Substitutions in a minibinder against a phage head-tail adapter protein

A tryptophan on a β-strand, with three arginines nearby, marks the site examined here on the phage head-tail adapter protein from Bacillota. The binder is a helical miniprotein of 75 residues. All structures and effects on binding come from computed models of the complex, and none is measured.

Target sequence: MINDLLNQDCFIIKTVRDSYGDYIQGDPIHTDCRTSEKFENVKNKAGEEVVSSLRFWLPKDVDINEKNLTDTLIRYHDKDYSIISMQNRIDLMGETLFKVVYV

Starting binder sequence: MSRKERLIDRVLELLDETSVQFRKFLGAGGASLAEIIRIIAKIAAITIEIIKTLKEVKEAAAEEKAAKKKKGHHH

In the starting model, helix 1 of the binder makes nearly all the contacts. Its first turns meet target L5, N7 and R34, its middle crosses W57, R55, R89 and F98, and its later turns reach the strand and loop from N88 to L92. Each mutant is compared with the parent, meaning the best design up to that point.

(1) R23→W replaces a binder arginine that hydrogen-bonds to the backbone of target N88 and rests against I90. The predicted effect on binding is strongly negative, and the parent is kept. W23 still touches I90 but makes no bond to N88. The bulky, rigid indole may be hard to accommodate beside this strand, although the contacts alone do not explain so large a loss.

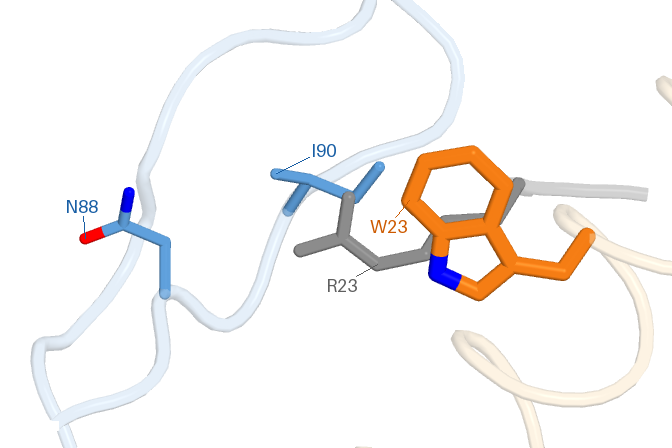
R23→W beside target N88 and I90, with the old side chain in gray, the new one in orange and target residues in blue. These views use one predicted model apiece and draw its polar contacts as dashes; some don't hold up in repeat predictions, and the text doesn't count them.

(2) F22→Y adds a hydroxyl to a binder ring that lies against target I90, D91 and L92. Upon this substitution, the complex is predicted to form less readily, so the parent stays. Y22 keeps I90 and L92 but trades D91 for G94, and target L92 now meets binder I43 in place of F25. The longer side chain probably alters how the loop sits against the binder.

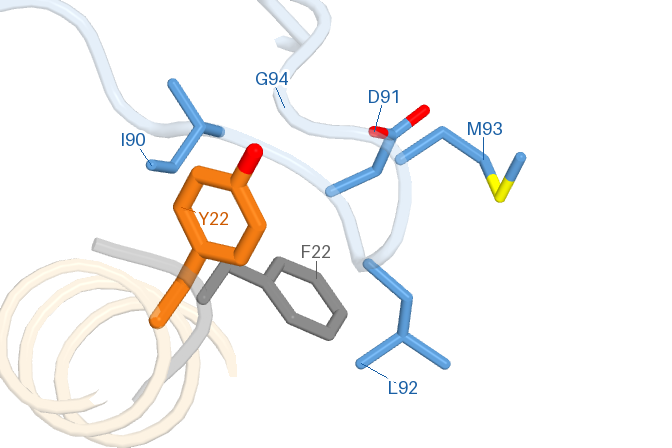
F22→Y with the target segment from I90 to G94.

(3) D16→W replaces a binder aspartate that forms salt bridges with target R55 and R89 and touches W57. The predicted outcome is a large loss of affinity, and the mutant is dropped. W16 cannot be placed reliably in the model. The likely cause is that a large neutral ring deprives two arginines of their countercharge.

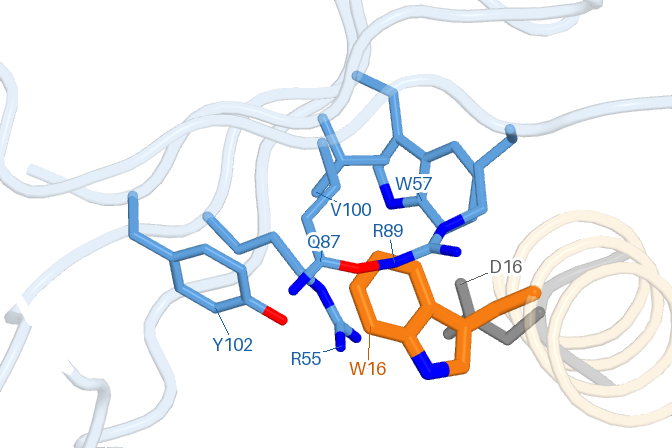
D16→W among target R55, W57, R89 and neighboring residues.

(4) I8→L moves the branch point of a binder side chain that contacts target L5 and R34. The substitution is expected to leave the binder holding the target less tightly, and it is not retained. L8 touches only L5, while binder E5 loses its salt bridge to R34 and binder L54 loses contact with L5. The β-branched shape of isoleucine appears to fit this spot better.

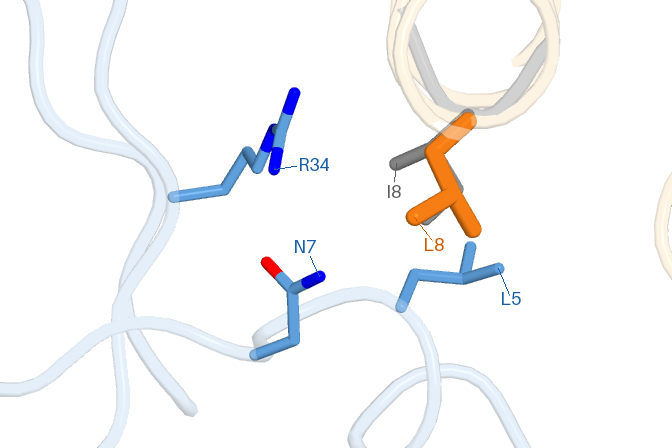
I8→L near target L5, N7 and R34.

(5) R23→E reverses the charge of the binder residue that contacts target I90 and the N88 backbone. Under this substitution, the modelled affinity hardly moves, and the parent stands. E23 touches I90 without bonding to N88. Binder L26 gains contact with target L92, while the bridge from binder E5 to R34 and the contact of binder D16 with W57 lapse. The N88 bond seems dispensable, which points to bulk as the problem with tryptophan here.

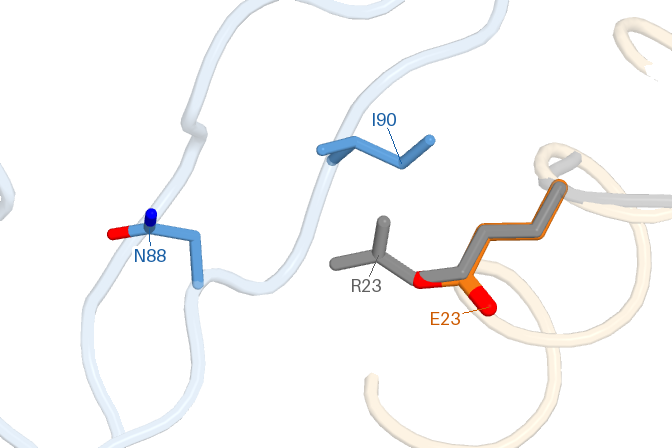
R23→E beside target N88 and I90.

(6) F22→R puts a long, positively charged side chain in place of the binder ring that covers target I90, D91 and L92. The computed effect on binding is negative, and F22 remains. R22 only grazes those three residues, so the packing of the ring is apparently lost without any compensating salt bridge to D91.

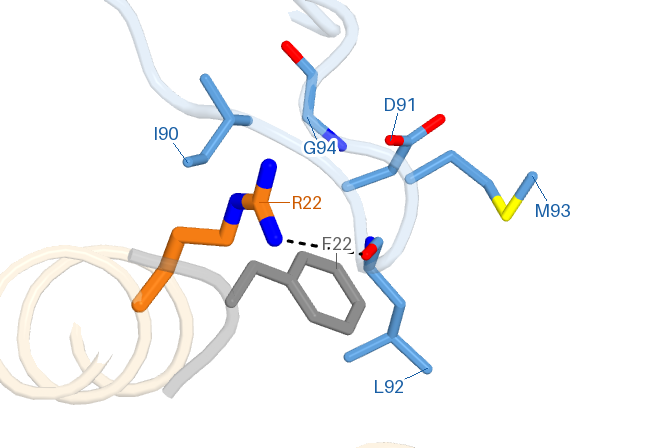
F22→R with target residues I90 through G94.

(7) S19→W enlarges a binder serine that touches target R89 and hydrogen-bonds to the I90 backbone. With this substitution, the complex is predicted to form about as readily, and the parent is unchanged. W19 lies against R89 without the backbone bond. Binder F22 loses target D91, and binder R23 loses both N88 and I90. The broad indole surface against R89 may offset these losses.

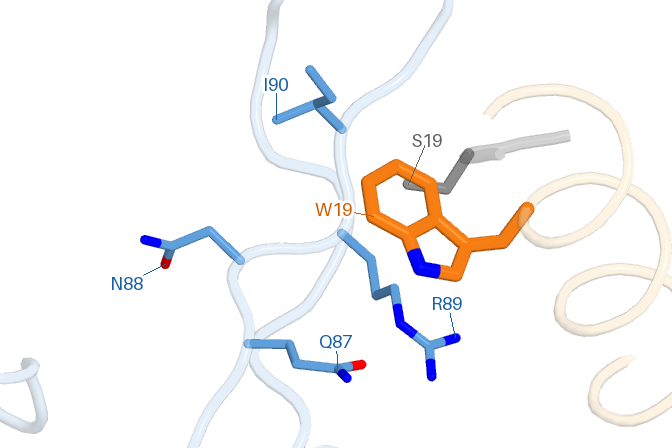
S19→W along target Q87, N88, R89 and I90.

(8) F22→N exchanges the binder ring at target I90, D91 and L92 for a small neutral amide. The predicted outcome is a gain of affinity, and this mutant becomes the parent. N22 keeps all three contacts and adds a hydrogen bond to the I90 backbone, while binder L26 reaches target L92. The amide probably satisfies an exposed backbone group that a phenyl ring can only cover.

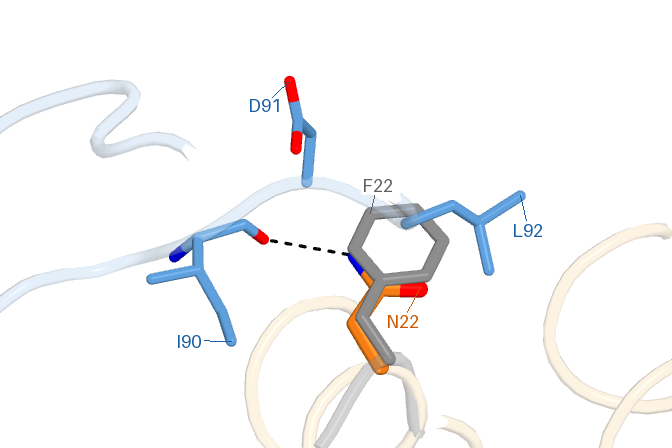
F22→N beside target I90, D91 and L92.

(9) L15→Y places an aromatic ring at a binder position that, in the current parent, contacts target I2 and F98. The substitution is expected to leave the binder gripping the target more tightly, and it is carried forward with N22. Y15 keeps both contacts and extends to W57 and L97, and binder L12 gains target L5. The larger side chain likely covers this hydrophobic patch more fully.

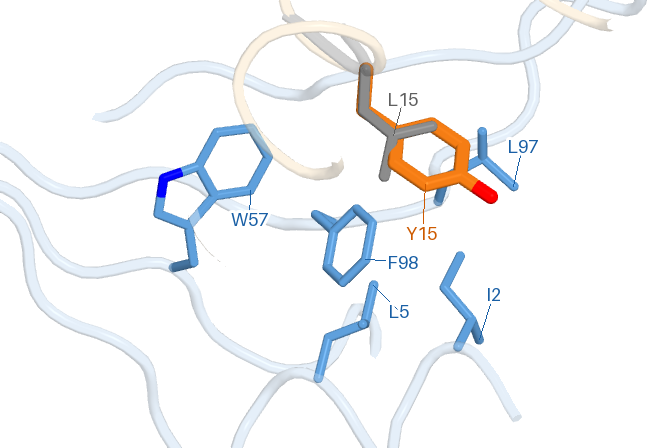
L15→Y among target I2, L5, W57, L97 and F98.

(10) N22→D converts to a carboxylate the binder amide that bonds to the target I90 backbone and touches I90, D91 and L92. Under this substitution, the predicted affinity moves sharply downward, and N22 is kept. D22 loses I90, stays against D91 and L92, and bonds to the L92 backbone instead. A charged aspartate side chain cannot donate a hydrogen bond, and it may also be repelled by target D91.

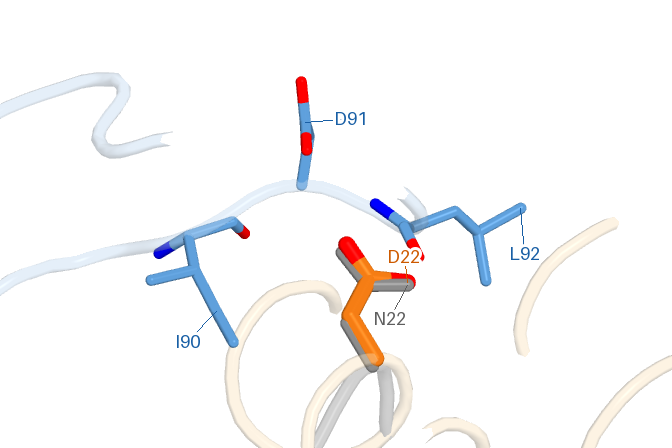
N22→D beside target I90, D91 and L92.

(11) E5→D shortens a binder residue that hydrogen-bonds to target N7 and holds R34 through both a salt bridge and a backbone hydrogen bond. The predicted effect on binding is roughly neutral, so E5 stays. D5 preserves all these interactions and also lies against R34, which suggests that either acid can span the gap.

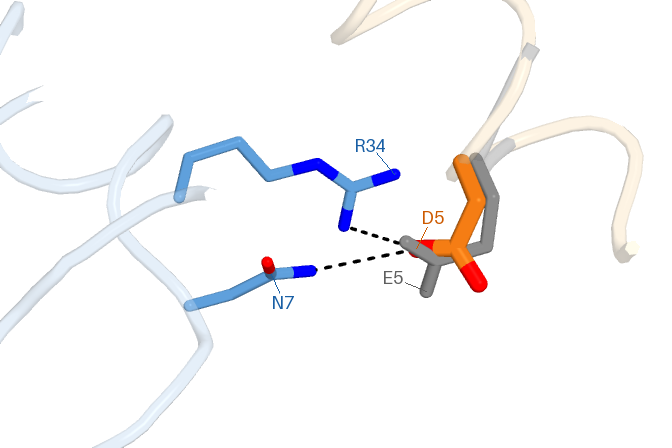
E5→D near target N7 and R34.

(12) D16→E lengthens the binder acid that pairs with target R55 and R89 and touches W57. Upon this substitution, the complex is predicted to form more readily, and E16 joins Y15 and N22 in the parent. E16 keeps both salt bridges, hydrogen-bonds to W57 and packs against W57, R89 and F98. Nearby, binder E13 gains a bridge to target R55 and contact with W57, and binder L12 trades F98 for L6. Binder E5 loses its N7 bond and R34 bridge. The extra methylene probably lets the acid engage the center of the site well enough to outweigh those losses.

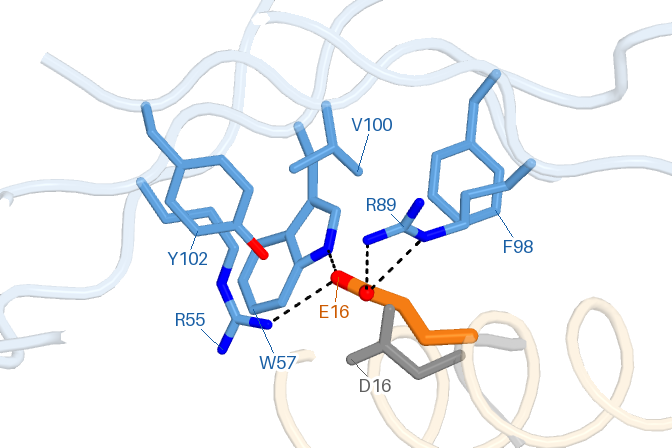
D16→E among target R55, W57, R89, F98, V100 and Y102.

(13) D9→N removes the charge from a binder residue that forms a salt bridge with target R34. The predicted outcome is essentially no change in affinity, and D9 is retained. N9 hydrogen-bonds to R34 and to the T35 backbone, and it touches W57. These contacts plausibly make up for the lost ion pair.

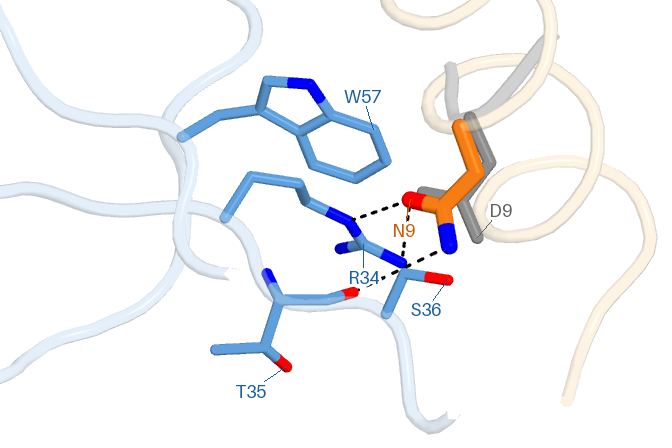
D9→N near target R34, T35, S36 and W57.

(14) R23→A trims to a methyl group the binder side chain that reaches target I90 and the N88 backbone. The binder is expected to hold the target about as tightly as before, and the parent stays. A23 only brushes I90, while binder D9 gains contact with target W57 and binder E16 with V100. As with glutamate, the result suggests that the arginine contributes little.

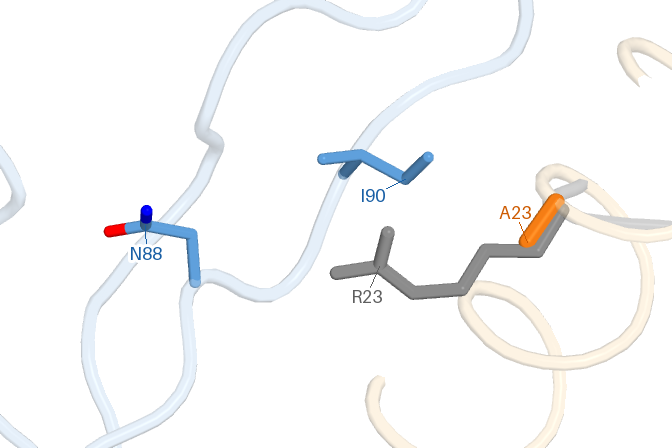
R23→A beside target N88 and I90.

(15) K42→D reverses a charge on binder helix 2, at a position with no persistent target contact. Under this substitution, the computed affinity stays about level, and the mutant is not adopted. D42 likewise makes no lasting contact, so the position probably lies too far from the target to matter.

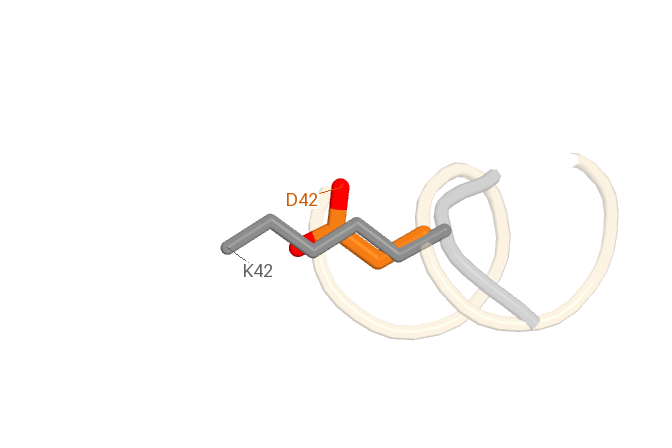
K42→D, with no target residue close enough to be drawn.

(16) K65→A removes another helix 2 lysine that has no stable contact with the target. The predicted effect on binding is close to neutral, and the parent is kept. A65 also stays clear of the interface. Alanine generally favors helices, but any such benefit does not show in the modelled binding.

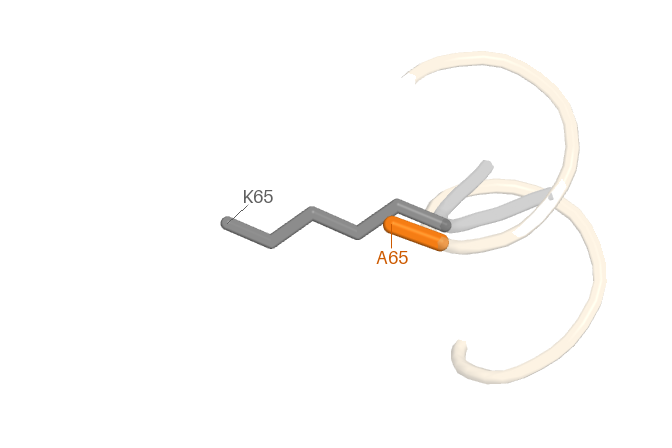
K65→A, with no target residue near enough to appear.

(17) N22→K places a long cationic side chain where the binder amide bonds to the target I90 backbone and touches I90, D91 and L92. Upon this substitution, the complex is predicted to form far less readily, and N22 remains. K22 makes the same local contacts, so these do not explain the loss. Elsewhere, binder E13 loses contact with target W57, and binder E16 loses its hydrogen bond to that ring. Binder L12 shifts from target L6 back to F98, and binder E5 regains its N7 bond and R34 bridge. The cost may come from partly burying a charge or from disturbing the fit around W57.

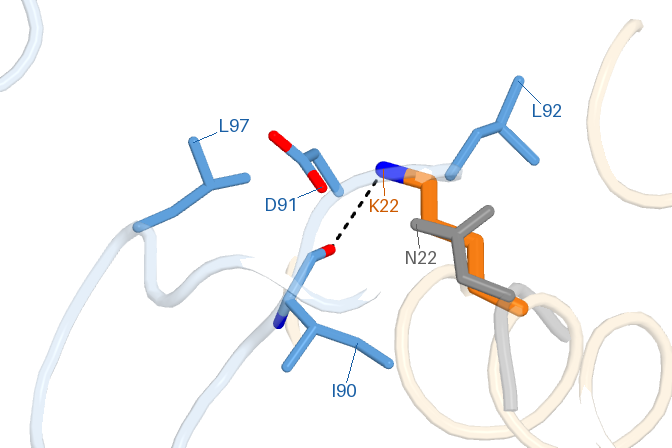
N22→K near target I90, D91, L92 and L97.

The best design overall is mutant 12, which carries F22→N, L15→Y and D16→E. Its predicted binding is far better than that of the starting design, and its interface is modelled with confidence.

Final binder sequence: MSRKERLIDRVLELYEETSVQNRKFLGAGGASLAEIIRIIAKIAAITIEIIKTLKEVKEAAAEEKAAKKKKGHHH

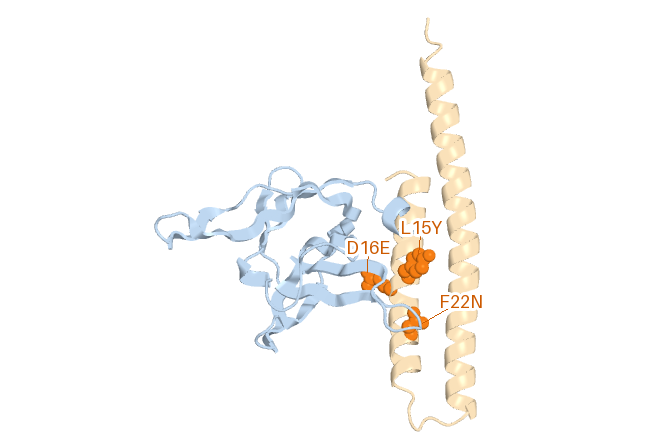
The final complex, with the target in pale blue, the binder in pale orange and the substituted side chains Y15, E16 and N22 as orange spheres.

The predictions favor a helix that presents an acid at binder position 16 to target R55, R89 and W57. Glutamate serves better than aspartate there, and tryptophan is strongly disfavored. At position 15, tyrosine is preferred to leucine against target I2 and F98, the contacts that persist in the final model. At position 8, isoleucine is preferred to leucine against target L5 and R34. Position 22 is best served by a compact, neutral side chain that can hydrogen-bond to the target I90 backbone, as asparagine does. Aromatic rings do less well there, and charges of either sign are disfavored.

Binder V11, L12 and L54 add nonpolar contacts with target L5, as F25 and L26 do with target L92, although these positions are untested. The models tolerate aspartate at binder position 5, asparagine at 9, tryptophan at 19, and glutamate or alanine at 23, but they strongly penalize tryptophan at 23. The substitutions at 42 and 65, away from the interface, bring no predicted gain.